# Reading an antibody interface, side chain by side chain

The target is a carrier domain-containing protein from Actinomycetes, possibly just one domain of it.

Target sequence: MTTSASRTLTDTDFAALLHGVGLDRRRGPESWSTTFADLDLDSLARVELASRIKGRLGVEVEDRVTADSTPAEVLDLVNDLAGARAGLA

Starting antibody Fv: VH: QVQLVQSGAEVKKPGASVKVSCKGSGYTFTDHIYHWVRQAPGQRLEWIGEINPEVLSIKYNQKFKGRVTLTVDISASTAYMELSSLRSEDTAVYYCARRDPAKGLALDIWGQGTLVTVSS VL: DVVMTQSPLSLPVTPGEPASISCRSSQSVTTSYGVSYLNWYLQKPGQSPQLLIYGASNRASGVPDRFSGSGSGTDFTLKISRVEAEDVGVYYCMQRFEYPITFGQGTKVEIK

The two are predicted to dock like this:
């Protein structure tokens, strides 16, 4: 089994996920405190982001991610949940 | 109304155990992580640990490892903290607090506190 | 453990005057993407702590705009632009960047 560190998203991995669902490639981590609505990432982008996170980490976040969420909040949520599962196993 | 309501004050002898309850109401209990924090007289706030009822994960402050047990009863929307092998320096007010891992970096709602007095 | 150091520890103020509280951490509590895992709480006399500021600078719901937070990395500040009688109590900073979660010593704000 991989360590708990390998079950979390790095900043680099998360940047790639955000760009993959439509975040402007010129926006970097400085934009992660901006809401998905203000980043022009609509509900389809958020669902796709949650789907990719589930595929990579096995963590369900779709119902917790809204237009008023920020990428930083999602990253914190994902790593909190993924680290928690690793800590239990 | 969103609130956390804790069990009443306890007086214990050294070597005993205490179990404090923290009942959440007005929100979905499993959407939050429950933290326990204590405050001894004249001392700063001290974090004891946290429990996530959604994934049943627990983290403890190493200072308390081996003496503290965190549990939840999801059907009762209640978190519990049990501290064993009590000493006089465990005399403190014990707080529960919640954190929404999806929305915040912070403990946004706190219980009213439970005074635990350990005296011989 | 990340040590949180507040100054001053006691802050007598005249009503209507500003107040400023410093919080320093022994290591950075700010991520590479600029999010600070630094919160401020007020514990009024006889009450449990209540959240004032999260993420270094965001006011919690219902917190008056006379409260503001700033800083990043290891140095953070809470300011009260005009202290009112209801603002008395002990102010704590808290970090959640790294386990265990740790608090500052507290700053007691009181009317002189």
């Amino acid at each position: 089994m991989t360590t708990s560190a390998s079950r979390t998203l790095t900043d680099t991995d998360f940047a790639a996920l955000l760009h993959g669902v439509g975040l402007d490639r010129r926006r970097g981590p400085e934009s992660w405190s901006t809401t998905f609505a203000d980043l022009d990432l609509d509900s389809l982008a958020r669902v796709e982001l949650a789907s990719r996170i589930k595929g990579r980490l096995g963590v369900e976040v779709e119902d917790r991610v809204t237009a008023d969420s920020t990428p930083a909040e999602v990253l914190d949520l994902v790593n909190d949940l993924a680290g928690a599962r690793a800590g239990l196993a | 109304q969103v609130q956390l309501v804790q069990s009443g004050a306890e007086v214990k002898k050294p070597g005993a155990s205490v179990k404090v309850s923290c009942k959440g109401s007005g929100y979905t209990f499993t959407d939050h992580i429950y933290h326990w924090v204590r405050q001894a007289p004249g001392q700063r706030l001290e974090w004891i640990g946290e429990i996530n009822p959604e994934v049943l994960s627990i983290k403890y402050n190493q200072k308390f490892k081996g003496r503290v047990t965190l549990t939840v009863d999801i059907s009762a929307s209640t978190a519990y903290m049990e501290l064993s092998s009590l000493r006089s320096e465990d005399t403190a007010v014990y707080y529960c607090a919640r954190r929404d891992p999806a929305k915040g970096l912070a403990l946004d709602i706190w219980g009213q506190g439970t005074l635990v007095t350990v005296s011989s | 453990d990340v040590v949180m150091t507040q100054s001053p520890l006691s802050l007598p103020v005249t009503p209507g005057e500003p107040a400023s509280i410093s919080c320093r951490s022994s290591q950075s509590v700010t991520t590479s993407y600029g999010v600070s895992y630094l919160n401020w709480y007020l514990q009024k006399p006889g009450q449990s702590p209540q959240l004032l500021i999260y993420g270094a600078s965001n006011r919690a719901s219902g917190v008056p705009d006379r409260f503001s937070g700033s800083g990043s990395g290891t140095d953070f500040t809470l300011k009260i632009s005009r202290v009112e009688a209801e603002d008395v109590g002990v102010y704590y900073c808290m970090q959640r960047f790294e386990y265990p979660i740790t608090f500052g010593q507290g700053t007691k704000v009181e009317i002189k």

Every structure and binding outcome here comes from computation, not measurement.

## The loops around target Arg64 and Arg85

Step 1 makes four mutations: H:Ser57 to Ile, H:Ala102 to Ser, L:Glu98 to Gln and L:Tyr99 to Asp. (H: and L: mark the antibody's heavy and light chains, each numbered sequentially; target residues have no prefix.) Beforehand, H:Ser57 rests on Ala84 and H:Ala102 on Arg64 and Leu77. L:Tyr99 grazes Asp80, and L:Glu98 has no lasting partner.

Predicted binding moves upward, and all four mutations are kept. L:Asp99 forms a salt bridge with Arg85, as does the unchanged H:Glu50, although H:Lys59 now brings a like charge nearby. H:Ile57 lies against Ala82 and Gly83, H:Ser102 keeps the same neighbors, and L:Gln98 stays free. Holding the arginine between two acids plausibly helps, but no single mutation can take the credit.

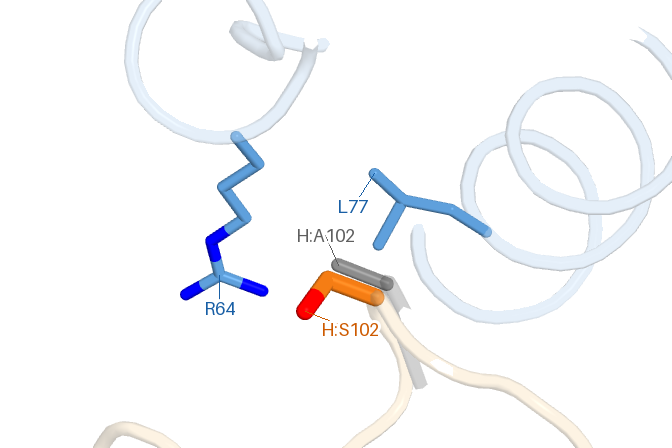
H:Ala102 to Ser beside Arg64 and Leu77, with the old side chain gray, the new one orange and target residues blue. Dashes in these pictures mark polar contacts in a single prediction; the text goes by what most predictions agree on, which may be fewer bonds.

Step 2 tries H:Glu54 to Ile, H:Val55 to Met, L:Ser32 to Lys and L:Arg96 to His. H:Glu54 has a salt bridge to Arg64, and L:Arg96 has one to Asp76 while sitting near Arg85. L:Ser32 hydrogen-bonds to Asp11, and H:Val55 brushes Leu81.

When this set is modeled, the complex is greatly destabilized, so the set is dropped. The antibody cannot be placed reliably, leaving its new contacts unknown. Removing two salt bridges at once is a likely cause.

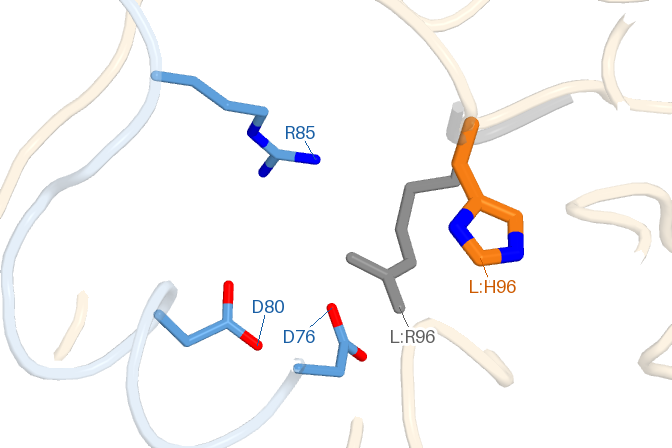
L:Arg96 to His, overlaid on the earlier pose near Asp76, Asp80 and Arg85.

Step 3 changes H:Pro101 to Leu in CDR-H3, the third heavy-chain binding loop. The proline sits against Leu77 and Asp80 on a target helix.

The variant's predicted grip tightens, making it the best design so far. The leucine touches Leu77 and Arg64, while H:Ser102 largely gives up Arg64. H:Val55 also settles onto Leu81, and H:Lys103 gains a salt bridge with Glu73. Leucine probably suits both Leu77 and the hydrocarbon stem of Arg64, and removing proline's ring may let the loop adjust.

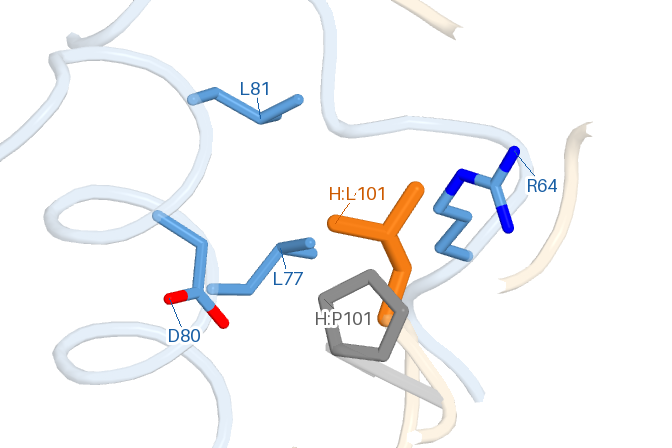
H:Pro101 to Leu among Arg64, Leu77, Asp80 and Leu81.

## Along the target helix at Asp76 and Asp80

Step 4 combines H:Ile33 to Lys, H:Glu50 to Met, H:Val55 to Met and L:Tyr37 to Trp. H:Ile33 touches Asp80, H:Glu50 sits near that acid while pairing with Arg85, and H:Val55 meets Leu81. L:Tyr37 hydrogen-bonds to Asp76 and contacts Ala86.

Relative to the best design so far, the predicted interaction is much weaker, with no dependable arrangement, and the set is discarded. Adding positive charge near Asp80 looks attractive on paper. However, methionine cannot keep the Arg85 salt bridge, and tryptophan lacks tyrosine's hydroxyl. Either loss could contribute.

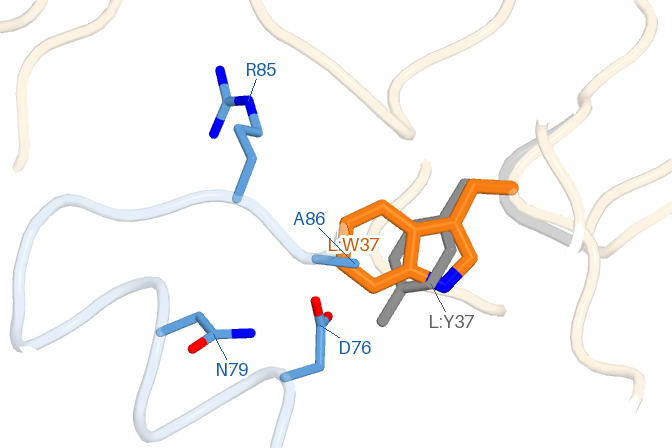
L:Tyr37 to Trp, overlaid on the earlier pose near Asp76, Asn79, Arg85 and Ala86.

Step 5 makes H:Ile33 to Lys, H:Lys59 to Phe, H:Leu101 to Tyr and L:Arg96 to Asp. H:Ile33 contacts Asp80, H:Lys59 hydrogen-bonds to the Gly83 backbone, H:Leu101 touches Arg64 and Leu77, and L:Arg96 pairs with Asp76.

Predicted binding heads sharply downward, and nothing is kept. The antibody docks differently: H:Tyr101 meets Thr12, Ala15 and His19, H:Phe59 and H:Lys33 lie by Arg25, and L:Asp96 skims Arg26 and Arg27. An acid facing Asp76 may disfavor the original site, though the other mutations could share the blame.

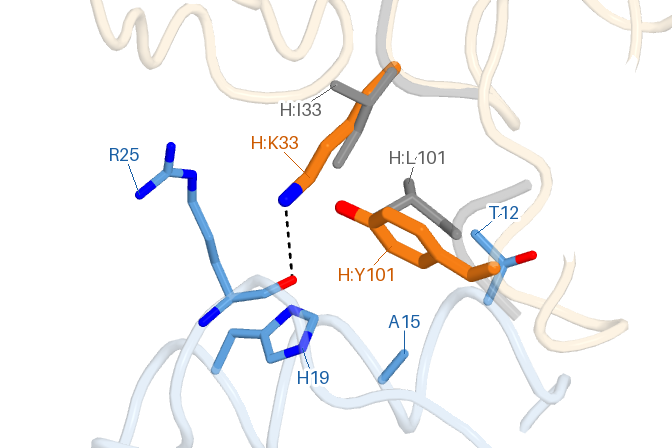
H:Leu101 to Tyr and H:Ile33 to Lys near Thr12, Ala15, His19 and Arg25, with the old antibody overlaid on the new pose.

## The edges at target Arg85 and Asp11

Step 6 changes L:Ile101 to Tyr in CDR-L3, where the isoleucine only just reaches Arg85.

When tyrosine is modeled, the complex is destabilized, so isoleucine stays. The ring finds no lasting partner, although H:Leu101 picks up Leu81. These contacts do not explain the decline.

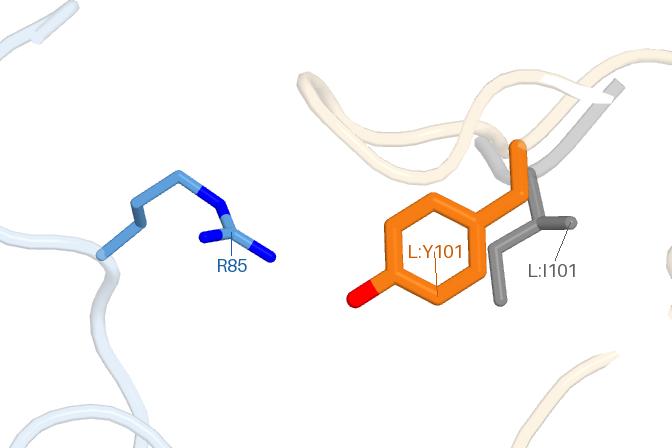
L:Ile101 to Tyr beside Arg85.

Step 7 tries H:Ile57 to Ser, H:Ser102 to Ala, L:Ser32 to Gln and L:Ile101 to Val. H:Ile57 covers Ala82 and Gly83, and L:Ser32 bonds to Asp11. H:Ser102 lightly touches Arg64 and Glu73, as L:Ile101 does Arg85.

The predicted grip loosens greatly, no trustworthy placement emerges, and the variant is set aside. Serine may cover too little surface at H:57, and glutamine may be too long to preserve the Asp11 bond.

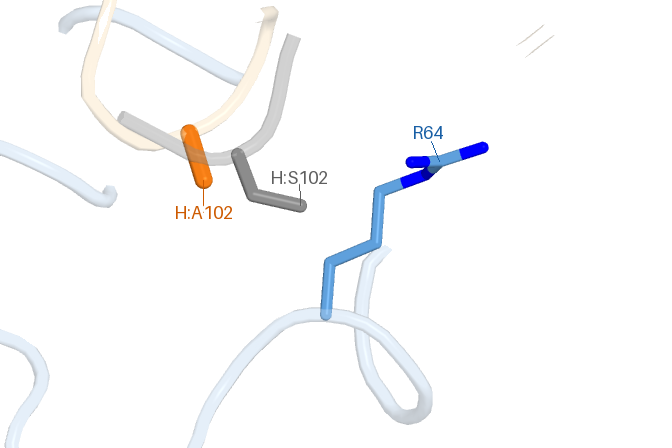
H:Ser102 to Ala, overlaid on the earlier pose near Arg64.

Step 8 repeats H:Ile57 to Ser and H:Ser102 to Ala, now with L:Ser32 to Glu and L:Asp99 to Tyr. The first three positions start with the contacts just described, and L:Asp99 pairs with Arg85.

Compared with the best design so far, the computed interaction is far weaker and its geometry uncertain, so these mutations are left behind. Three of them restore starting residues, at the cost of an Arg85 salt bridge. The remaining one puts an acid beside Asp11, where repulsion is plausible.

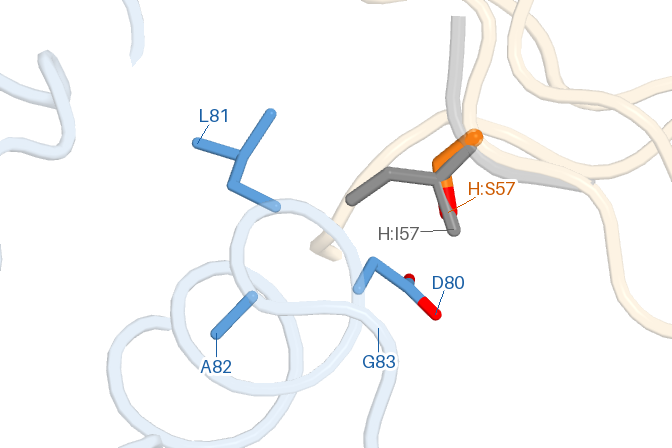
H:Ile57 to Ser, overlaid on the earlier pose near Asp80, Leu81, Ala82 and Gly83.

Step 9 brings H:Lys59 to His, L:Tyr33 to Arg, L:Phe97 to Asp and L:Gln98 to Tyr. L:Tyr33 nestles among Asp11, Pro29, Trp32, Ala72 and Leu75. L:Phe97 lies on Ala86 and Gly87, with a backbone hydrogen bond to the latter. H:Lys59 bonds to Gly83, and L:Gln98 grazes Arg85 and Gly87.

The direction of predicted binding is steeply downward, without a credible docking, and the set is rejected. Replacing two well-seated aromatic rings with charges probably sacrifices nonpolar contact.

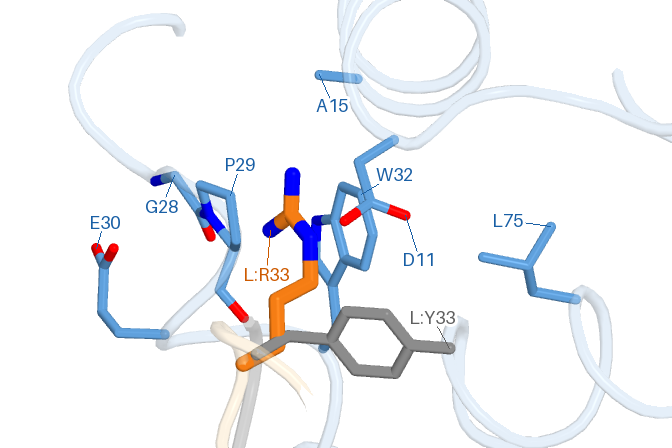
L:Tyr33 to Arg, overlaid on the earlier pose near Asp11, Pro29, Trp32 and Leu75.

## CDR-H3 and CDR-L1

Step 10 changes H:Asp100 to Leu. This CDR-H3 aspartate makes no sustained contact with the target.

Once leucine is modeled, the complex is severely destabilized and cannot be positioned with confidence, so aspartate remains. Target contacts offer no explanation. The aspartate may help shape the loop that presents its neighbors.

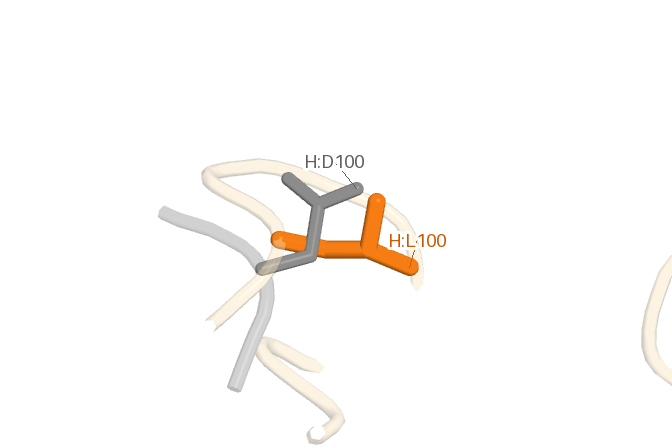
H:Asp100 to Leu, with no target residue close enough to draw.

Step 11 changes H:Lys103 to Glu. The lysine lies against Glu73 and forms a salt bridge with it.

The predicted grip becomes far looser, with no reliable structure, and lysine is retained. The likely reason is that reversing the charge turns attraction into repulsion beside an acidic helix.

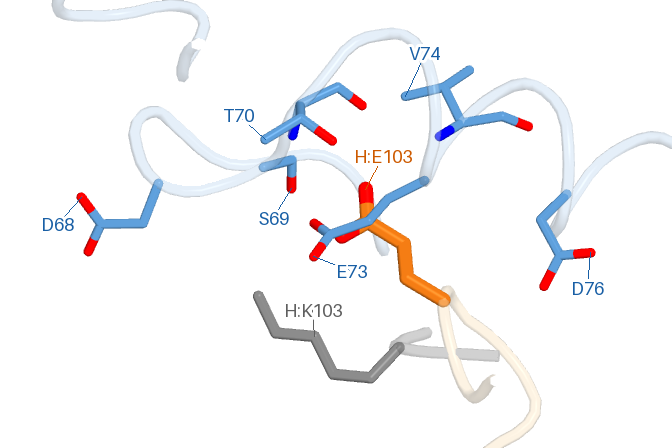
H:Lys103 to Glu, overlaid on the earlier pose near Asp68, Glu73 and Asp76.

Step 12 changes H:Leu101 to Thr, replacing the side chain that rests on Arg64 and Leu77.

Against the best design so far, threonine makes the expected interaction much weaker and leaves the binding mode unresolved. Leucine stays. Threonine is shorter, more polar and branched next to the backbone, so it probably fills this spot poorly.

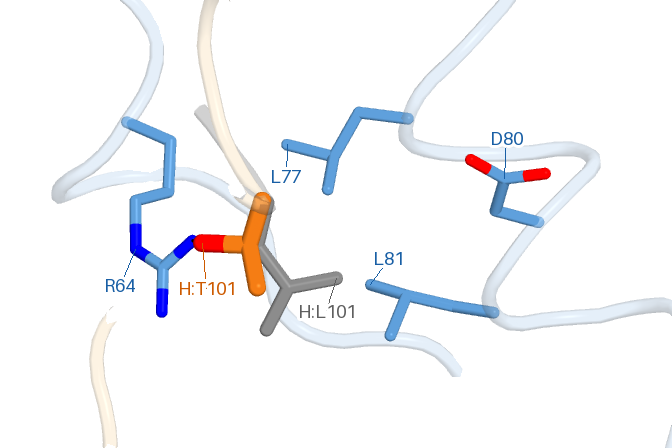
H:Leu101 to Thr with Arg64, Leu77, Asp80 and Leu81.

Step 13 makes L:Tyr33 to Arg alone, in the CDR-L1 position surrounded by Asp11, Pro29, Trp32, Ala72 and Leu75.

Predicted binding falls a long way, no convincing placement appears, and tyrosine is kept. This mutation is therefore damaging even without its companions from step 9. Arginine could in principle pair with Asp11, but the mostly nonpolar surroundings appear to prefer a ring.

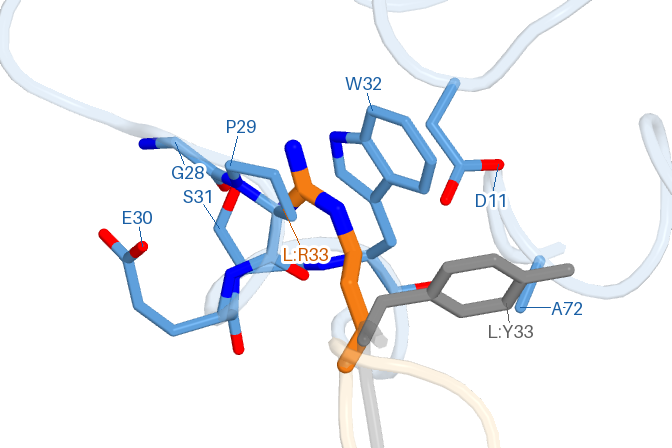
L:Tyr33 to Arg, overlaid on the earlier pose near Asp11, Pro29, Trp32 and Ala72.

Step 14 combines H:Ile33 to Asp, H:Leu101 to Val, L:Ser32 to Gly and L:Tyr37 to Leu. H:Ile33 touches Asp80, and H:Leu101 meets Arg64 and Leu77. L:Ser32 and L:Tyr37 hydrogen-bond to Asp11 and Asp76, respectively.

When these are modeled, the complex is strongly destabilized and its arrangement is unclear, so none carries forward. Two hydroxyls disappear, H:101 shortens and an acid is placed by Asp80. Any of these could hurt.

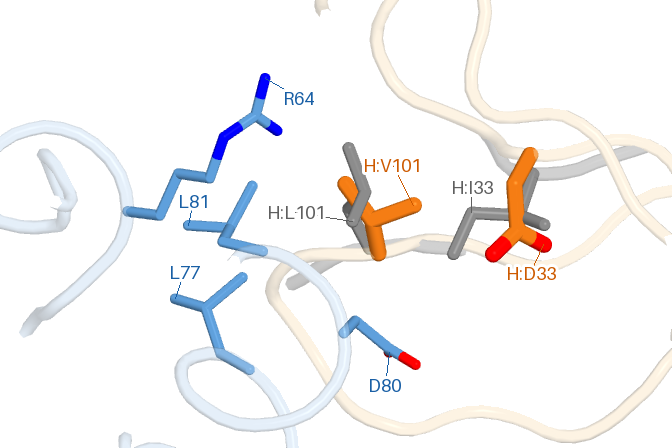
H:Leu101 to Val and H:Ile33 to Asp, overlaid on the earlier pose near Arg64, Leu77, Asp80 and Leu81.

Step 15 changes H:Ala106 to Lys in CDR-H3. The alanine has no regular partner on the target.

The predicted grip tightens greatly, and the mutation is kept. Lysine makes no lasting target contact either, so direct contacts cannot account for the gain. It may influence loop shape or add longer-range attraction to the acidic helix.

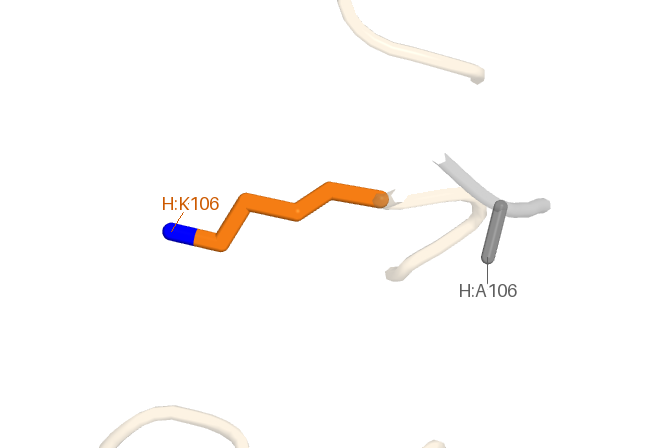
H:Ala106 to Lys, with no target residue close enough to draw.

## The whole interface

The best design overall comes from step 15. It carries H:Ile57, H:Leu101, H:Ser102, H:Lys106, L:Gln98 and L:Asp99, and is predicted to bind far better than the start, through a confidently modeled interface.

Final sequence: VH: QVQLVQSGAEVKKPGASVKVSCKGSGYTFTDHIYHWVRQAPGQRLEWIGEINPEVLIIKYNQKFKGRVTLTVDISASTAYMELSSLRSEDTAVYYCARRDLSKGLKLDIWGQGTLVTVSS VL: DVVMTQSPLSLPVTPGEPASISCRSSQSVTTSYGVSYLNWYLQKPGQSPQLLIYGASNRASGVPDRFSGSGSGTDFTLKISRVEAEDVGVYYCMQRFQDPITFGQGTKVEIK

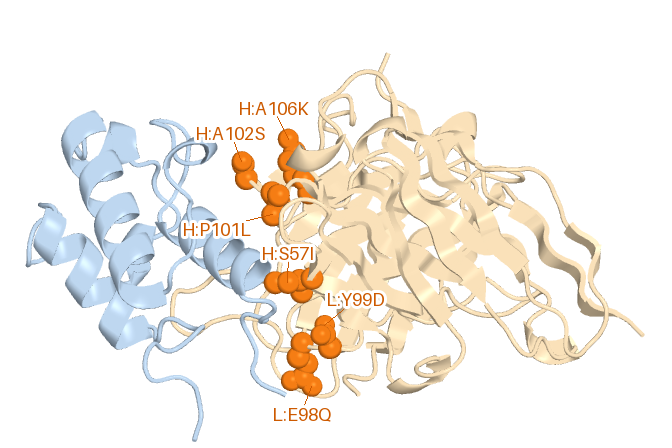
The final complex, with the target pale blue, the antibody pale orange and side chains that differ from the start as orange spheres.

The predictions favor positive side chains along the target's acidic helix: H:Lys103 at Glu73, L:Arg96 at Asp76 and H:Arg99 at Asp80. Acids meet the flanking arginines, with H:Asp31 and H:Glu54 at Arg64, and H:Glu50 and L:Asp99 at Arg85. Of these charged positions, only H:103 is tested alone.

They also favor an aromatic ring at L:33, beside Pro29 and Trp32, and leucine at H:101, against Leu77. Hydroxyls at L:32 and L:37 bond to Asp11 and Asp76, while nonpolar H:Ile33, H:Val55, H:Ile57 and L:Phe97 cover the helix end and the loop after it, though support for these comes only from combined mutations.

The models argue against reversing the charge at H:103, putting arginine at L:33, shrinking H:101 to threonine or enlarging L:101 to tyrosine. They also warn against treating noncontacting CDR-H3 residues as spare: aspartate at H:100 and lysine at H:106 are both favored, even without a steady hold on the target.